# Tuning a nanobody against ribosomal protein bL21

The target was bL21, a protein of the large ribosomal subunit of Bacillus cereus.

Target sequence: MYAIIETGGKQIKVEAGQAIYIEKLDVEAGETVTFDKVLFVGGENVKVGSPVVEGATVTAKVEKQGRAKKIIVFKYKAKKNNRKKQGHRQPYTKLVVEAINA

Starting nanobody sequence: EVQLVESGGGLVQPGGSLTLSCAASGSTSDIILMAWYRQAPGKKRELVAGIQSDGTTSYMDSVKGRFTISRDNAKNSVYLQMNSLRAEDTAVYYCAAIVLDSSDYLLYYWGQGTLVTVSS

Backbone model:
Amino acid sequence: MYAIIETGGKQIKVEAGQAIYIEKLDVEAGETVTFDKVLFVGGENVKVGSPVVEGATVTAKVEKQGRAKKIIVFKYKAKKNNRKKQGHRQPYTKLVVEAINA
Amino acid sequence: EVQLVESGGGLVQPGGSLTLSCAASGSTSDIILMAWYRQAPGKKRELVAGIQSDGTTSYMDSVKGRFTISRDNAKNSVYLQMNSLRAEDTAVYYCAAIVLDSSDYLLYYWGQGTLVTVSS
Repeated sequence: MYAIIETGGKQIKVEAGQAIYIEKLDVEAGETVTFDKVLFVGGENVKVGSPVVEGATVTAKVEKQGRAKKIIVFKYKAKKNNRKKQGHRQPYTKLVVEAINA
Repeated sequence: EVQLVESGGGLVQPGGSLTLSCAASGSTSDIILMAWYRQAPGKKRELVAGIQSDGTTSYMDSVKGRFTISRDNAKNSVYLQMNSLRAEDTAVYYCAAIVLDSSDYLLYYWGQGTLVTVSS
């Protein structure tokens, strides 16, 4: 059984026991986070959202907070992609999916 | 990408039957669900029936026992057998293919729709 969730404007496929990395949440390691924007549940009992599967959730446990290393695109090859204002490492939250409640 | 062509819509009397067909072409190997949706005037598009790649079927409550979804894998086609039709089944019926791409992103492909009218 798997789910497609929406968080931070992005879709993420998740399964129980899987590690996922998302934009930083104000949570502590060991806390449980609940995602209620479930777009699709696949496997034996398919549920399709319109746009969200009503009553479906994904619970995950916070493993750590961290910062990703910024991948510096070479300036001479990345002239068209000039969106970088900060140049800092992106904060993230690492979670382990505990359950898909559908 | 996936292209979908529906057919089989028309005018039927209450209690009548219709079979809708949907042929899929293009990059069909990543399809995880083929489904029929319907949209009546002034209403939201709603899921009517679906068939997963493993053959598992699902139905909205109001059509259970009346509608049957089936698939012909050799033709990449799905069918909706509609029996005991009621006025409330009047809608444009859309075939949909739900794809999970190589980045695990959920994509929907839609046909153009086929009109079913149930009227005395």

The site on the target comprised strand residues Y2, I4, Q11, I12, K13, L39, F40 and G42, along with loop residues G43, E44, N45, V46 and V48. Numbering runs sequentially along each chain, without an antibody numbering scheme.

All structures and binding effects here came from computation, not from experiment. At each step, a script made one or more substitutions in the parent sequence, meaning the best design so far, and the variant was ranked against that parent. The starting nanobody could not be placed on the target with confidence.

## 1. T56I, L100F and L106W

Combining T56I in the binder's CDR2 loop with L100F and L106W in CDR3 was predicted to weaken binding. All three added nonpolar bulk, which tends to pay off only where there is room for it. Neither parent nor variant had a reliable pose, so no contact could explain the result.

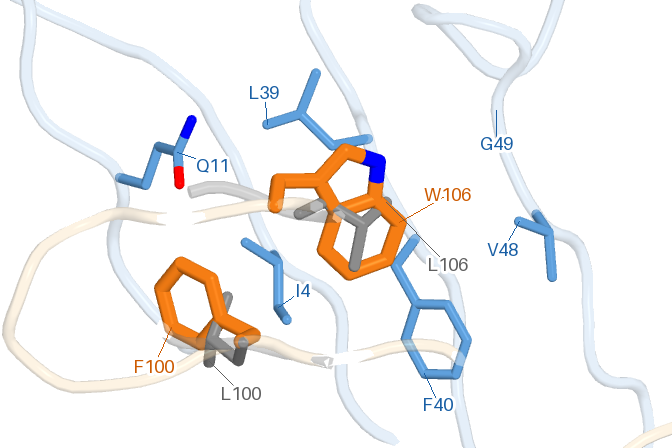
Binder substitutions L106W and L100F, with old side chains in gray, new ones in orange, and target residues including I4, Q11, L39 and F40 in blue. The close-ups each come from a single predicted structure, whose polar contacts are dashed; only those that persist from model to model count as bonds in the text.

## 2. I32M, Y105L and L106T

Computed binding went down with I32M in CDR1 plus Y105L and L106T in CDR3. The binder gained a flexible methionine, lost an aromatic ring and traded a leucine for a smaller, more polar threonine. Its placement stayed uncertain, and the starting sequence remained the parent.

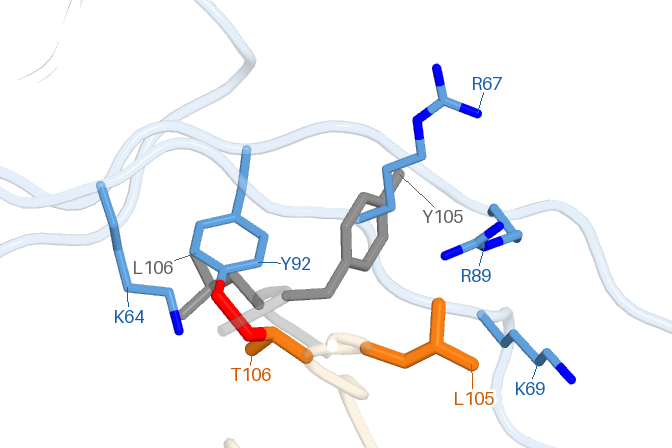
L106T and Y105L, shown with target residues K64, R67, K69, R89 and Y92.

## 3. I32E

On its own, I32E in CDR1 was predicted to be harmful. Glutamate put a negative charge where a hydrocarbon side chain had been. Burying a charge is costly, but without a dependable pose that explanation was only a possibility.

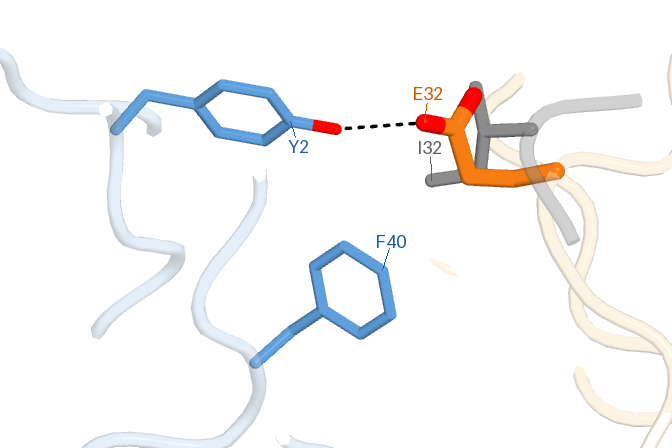
I32E, shown with target residues Y2 and F40.

## 4. L106F

The CDR3 substitution L106F ranked lower than the parent sequence. Phenylalanine kept the position hydrophobic, so the loss suggested that size or shape mattered too. The modelled complex was too uncertain to show how.

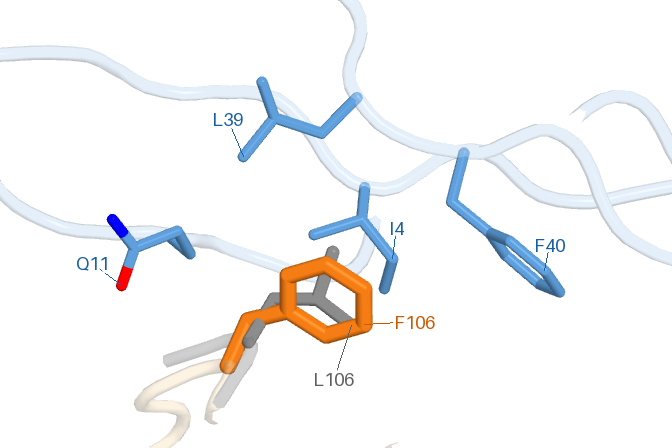
L106F, with I4, Q11, L39 and F40 of the target.

## 5. I98G, D104G and Y105R

Three CDR3 substitutions, I98G, D104G and Y105R, produced a poorer predicted binder. Two new glycines may have loosened the loop, making it costlier to hold in one shape. There were no trustworthy contacts against which to check that idea.

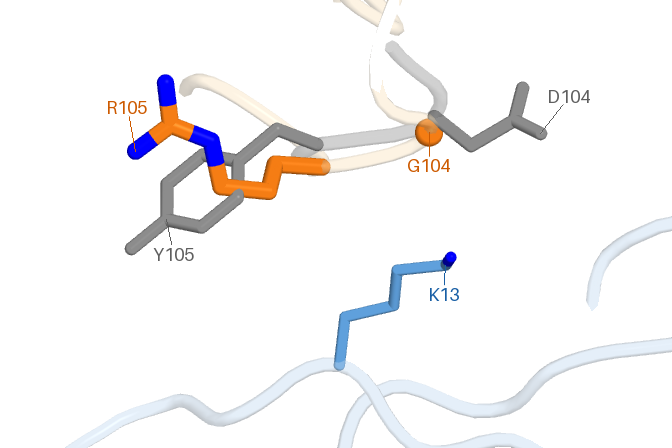
Y105R and D104G, shown with target residue K13.

## 6. L33V, Y105N and L106Y

L33V in CDR1, together with Y105N and L106Y in CDR3, was predicted to weaken binding. One binder leucine shrank, another became aromatic, and a tyrosine gave way to a small amide. With the pose unresolved, the loss could not be assigned to any one of them.

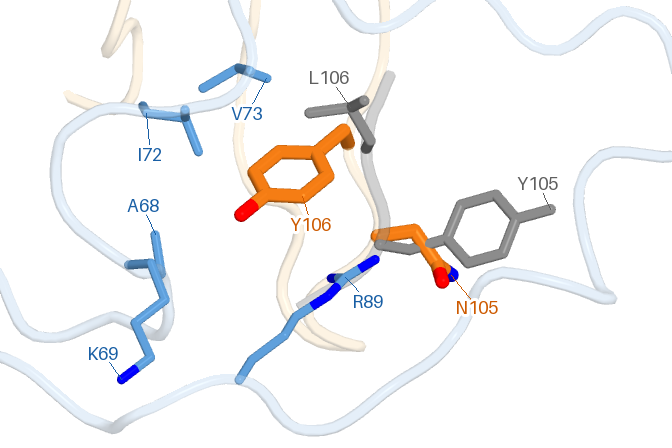
L106Y and Y105N, with target residues A68, K69, I72, V73 and R89.

## 7. Q52M

With Q52M in CDR2, computed binding fell. Methionine is about as long as glutamine but lacks its hydrogen-bonding amide. That group may have mattered, although no partner for it could be identified in such uncertain models.

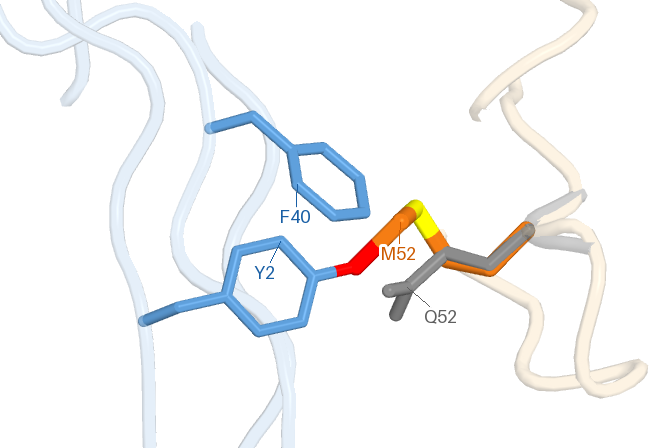
Q52M, shown with the target's Y2 and F40.

## 8. Q52H

Q52H, at the same binder position, ranked lower. Histidine can form hydrogen bonds, but its ring presents them with a different reach and geometry. The pose remained unsettled, though this step and the previous one together suggested a preference for glutamine's flexible amide.

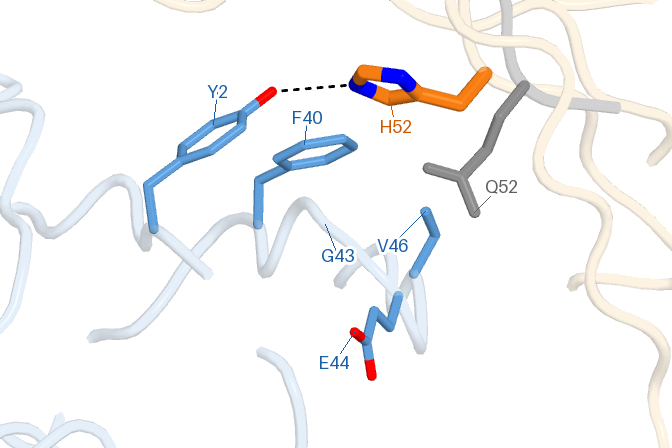
Q52H, with target residues Y2, F40, G43, E44 and V46.

## 9. I98R, Y105K and Y108F

The CDR3 combination of I98R, Y105K and Y108F was predicted to be harmful. It added two positive charges to the loop and removed the hydroxyl at position 108. No reliable interface emerged to show which change was responsible.

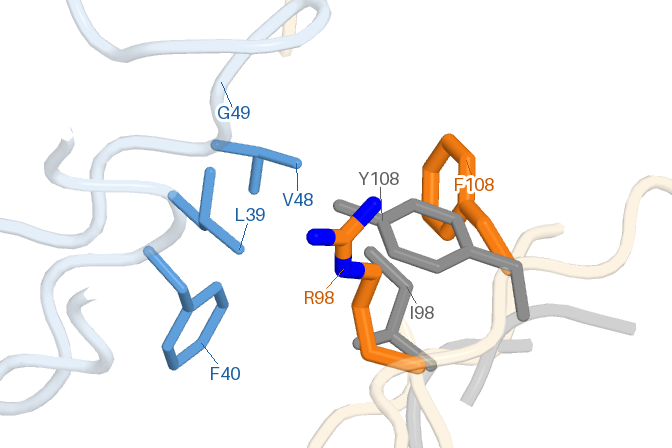
I98R and Y108F, shown with target residues L39, F40, V48 and G49.

## 10. I32F, Q52L and Y108T

One substitution in each CDR, I32F, Q52L and Y108T, gave a poorer predicted binder. Losing the binder's Q52 had already been unfavorable twice and may have contributed here, but the placement was too doubtful to say more. The starting sequence was still the parent.

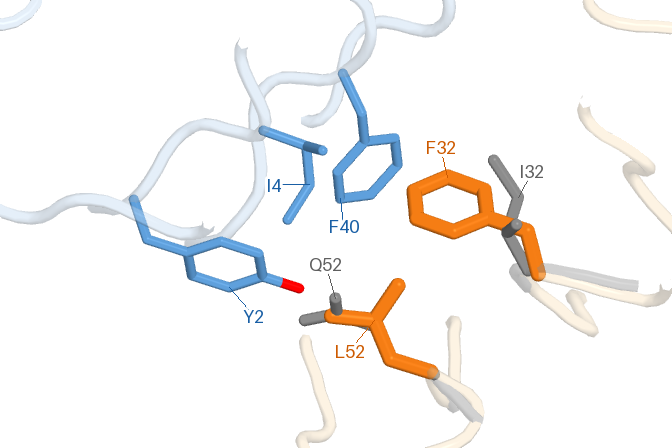
I32F and Q52L, with the target's Y2, I4 and F40.

## 11. D104N

D104N in CDR3 was predicted to strengthen binding greatly, and the variant became the parent sequence. The nanobody now had a well-defined pose. Its I32 rested on target F40, its L33 on F40 and V46, its I98 on V48 and its L100 on I4. Binder L106 lay against target I4, L39 and F40 and made a backbone hydrogen bond to Q11.

N104 itself only grazed target I4, Q11 and K13, so its contacts did not explain so large a gain. Asparagine is nearly the same shape as aspartate but neutral, and it may have been easier to draw out of water or have favored a different loop shape. D104G had also removed the charge in step 5, without a gain, but it came with two other substitutions.

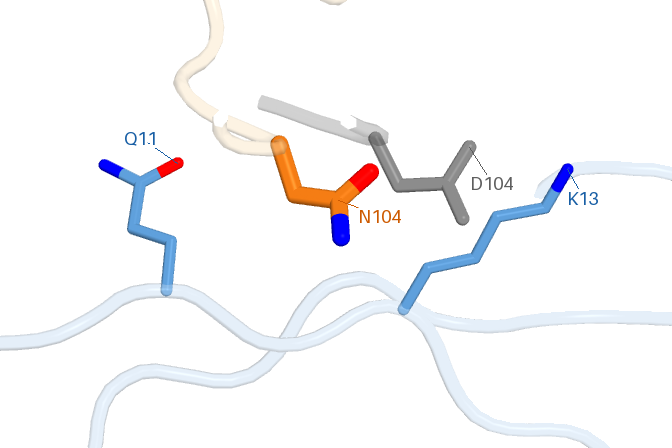
D104N, shown with target residues Q11 and K13.

## 12. L33E, L100Y and L106V

When L33E in CDR1 was combined with L100Y and L106V in CDR3, computed binding dropped sharply. In the parent, these three leucines had together covered target I4, L39, F40 and V46, whereas the variant could no longer be placed reliably. A charge, a larger ring and a shorter branch could each have spoiled that nonpolar fit. None was carried forward.

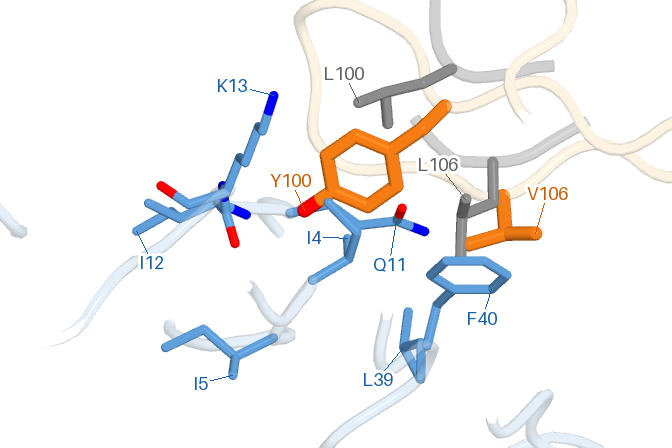
L100Y and L106V, with target residues including I4, Q11, K13, L39 and F40.

## 13. I32L

The CDR1 substitution I32L ranked lower, so isoleucine stayed. Both side chains sat against target F40, leaving no change of partner to explain the difference. Isoleucine branches closer to the backbone than leucine, which may have suited the ring or the surrounding loop better.

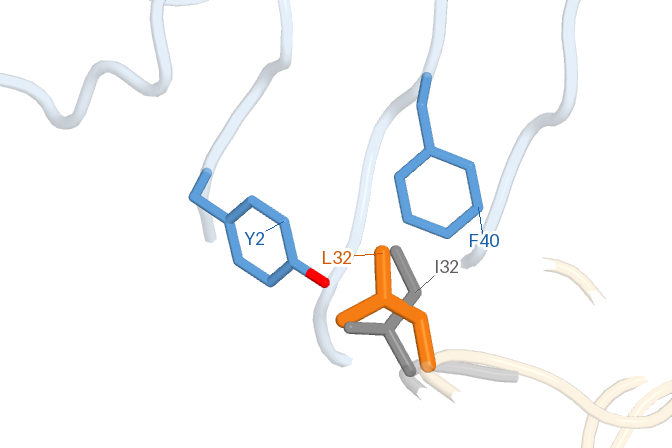
I32L, shown with Y2 and F40 of the target.

## 14. I98F, N104P and Y105R

Together, I98F, N104P and Y105R in CDR3 made a better predicted binder, and all three entered the parent sequence. Binder F98 met target V48, as isoleucine had, but with a broader side chain. P104 brushed target Q11 and I12, remaining as peripheral as the asparagine before it.

Some contacts were given up. Binder Y105 had hydrogen-bonded to the backbone of target G9 and leaned on Q11, while R105 only skimmed both. The binder's Y108 also lost its close contact with target V48. A better fit at position 98 or a proline-stiffened loop might have outweighed these losses, but no variant separated the effects.

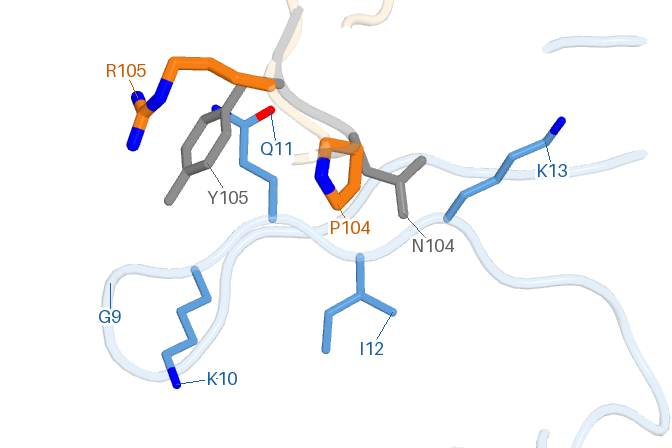
Y105R and N104P, with target residues G9, K10, Q11, I12 and K13.

## 15. L33K, S58G and R105G

L33K in CDR1, S58G in CDR2 and R105G in CDR3 were jointly predicted to be very harmful, and were not kept. The pose became uncertain. Binder L33 had been nestled against target F40 and V46, while S58 and R105 had made only glancing contacts. A charged lysine on that nonpolar patch was therefore a likely culprit, although the glycines could also have loosened the binder.

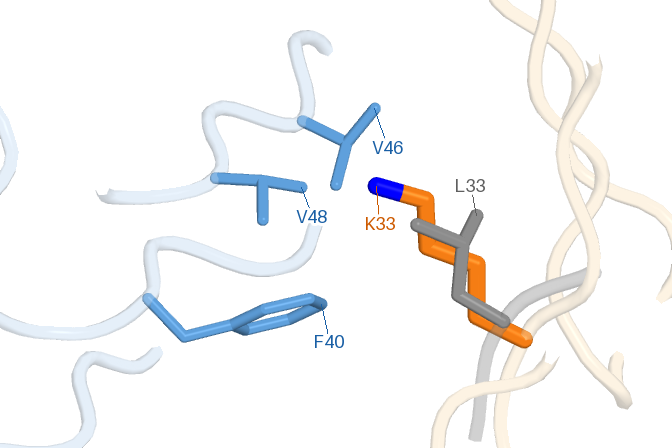
L33K, shown with target residues F40, V46 and V48.

## 16. I32R

I32R alone sent computed binding far down. The parent's isoleucine had pressed against target F40, and with arginine there was no longer a credible pose. Alongside the glutamate and leucine results, this suggested that the CDR1 position favored a nonpolar side chain of a particular shape over either charge.

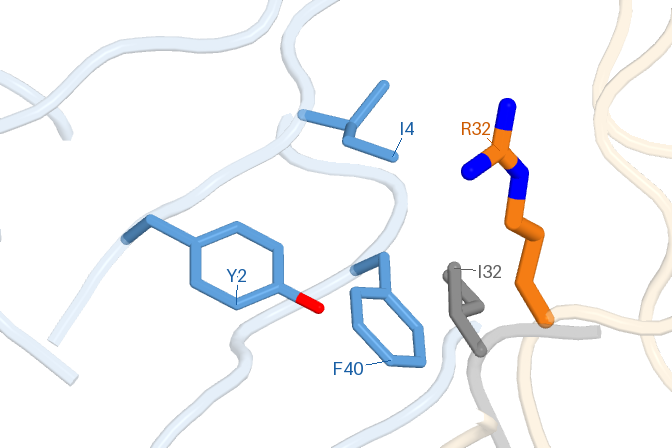
I32R, with the target's Y2, I4 and F40.

## 17. S58W

The CDR2 variant S58W ranked far below the parent sequence. Serine had only just reached target V46, and the tryptophan variant could not be docked with any certainty. Although valine is a reasonable partner for a hydrophobic group, the double ring was probably too large for the space.

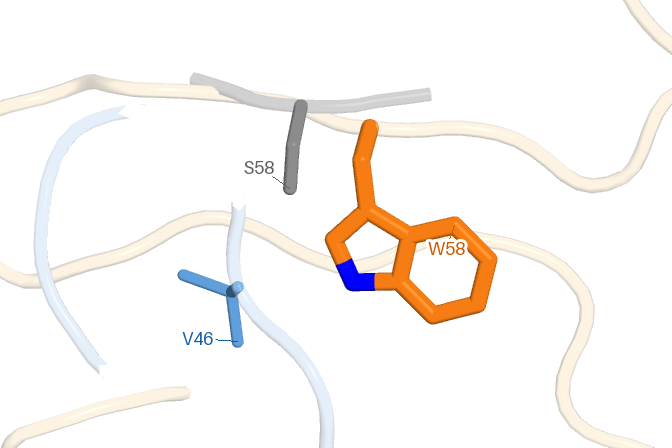
S58W, shown with target residue V46.

## 18. L100K, R105K and L106Y

L100K, R105K and L106Y, all in CDR3, were predicted to weaken binding greatly, leaving the parent unchanged. Binder L100 had lain against target I4 and K13, and L106 against L39 and F40, with a backbone hydrogen bond to Q11. The variant had no dependable placement.

Lysine at 100 would have brought a positive charge close to target K13, and tyrosine at 106 may have fitted poorly, as the single L106F result had suggested for a ring. R105K preserved the charge at a marginal contact and seemed the least likely cause.

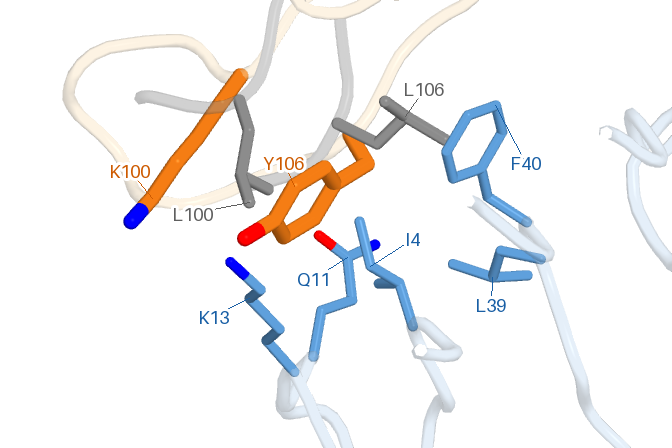
L106Y and L100K, with target residues I4, Q11, K13, L39 and F40.

## 19. M34T, S58N and Y108S

With M34T in CDR1, S58N in CDR2 and Y108S in CDR3, computed binding went up, and all three were kept. Where binder S58 had merely grazed target V46, N58 settled against it and hydrogen-bonded to the backbone of E44. Asparagine's slightly longer reach appeared to suit this target loop.

Binder position 34 had no consistent contact before or after. Y108 had lightly touched target L39, V48, G49 and P51, and serine made no lasting contact in its place. The new hydrogen bond offered a plausible reason for the gain, but S58N was never tested alone.

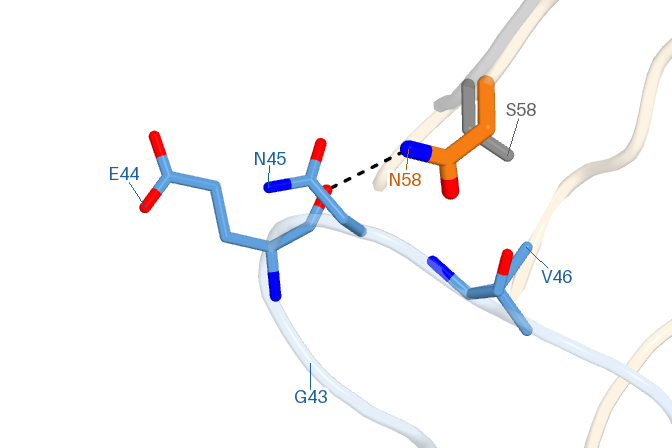
S58N, shown with target residues G43, E44, N45 and V46.

## The final design

The variant from step 19 was the best overall and a far better predicted binder than the start. It carried M34T, S58N, I98F, D104P (by way of D104N), Y105R and Y108S, and its interface was modelled with confidence.

Final nanobody sequence: EVQLVESGGGLVQPGGSLTLSCAASGSTSDIILTAWYRQAPGKKRELVAGIQSDGTTNYMDSVKGRFTISRDNAKNSVYLQMNSLRAEDTAVYYCAAFVLDSSPRLLSYWGQGTLVTVSS

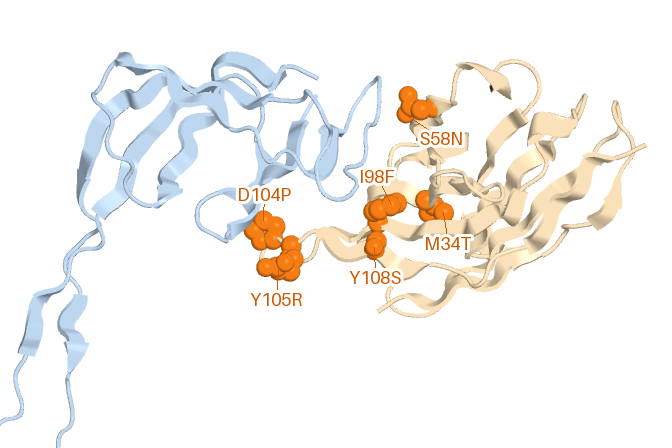
The whole final complex, with the target in pale blue, the binder in pale orange and the side chains that differ from the start as orange spheres.

## What bL21 wants from a binder

The predictions favored well-fitted hydrophobic side chains over target I4, L39, F40, V46 and V48. In the binder's CDR1, I32 and L33 covered target F40, with L33 also reaching V46. In CDR3, F98 covered target V48, L100 covered I4, and L106 spanned I4, L39 and F40. Shape seemed to count as well as hydrophobicity, since even I32L and L106F ranked lower.

Around that patch, the models favored neutral amides that could reach the target's backbone. Binder Q52 bonded to target G43 and binder N58 to E44, both while resting on V46, and L106 added its backbone hydrogen bond to target Q11. At binder position 104, neutral asparagine was strongly preferred to aspartate, and proline was compatible with the top-ranked design.

The changes to avoid, by these predictions, were a charge at binder position 32, aspartate at 104, tryptophan at 58 and replacement of Q52 or L106. Charges at 33, 98 and 100 also looked unfavorable, although they were only tried alongside other substitutions.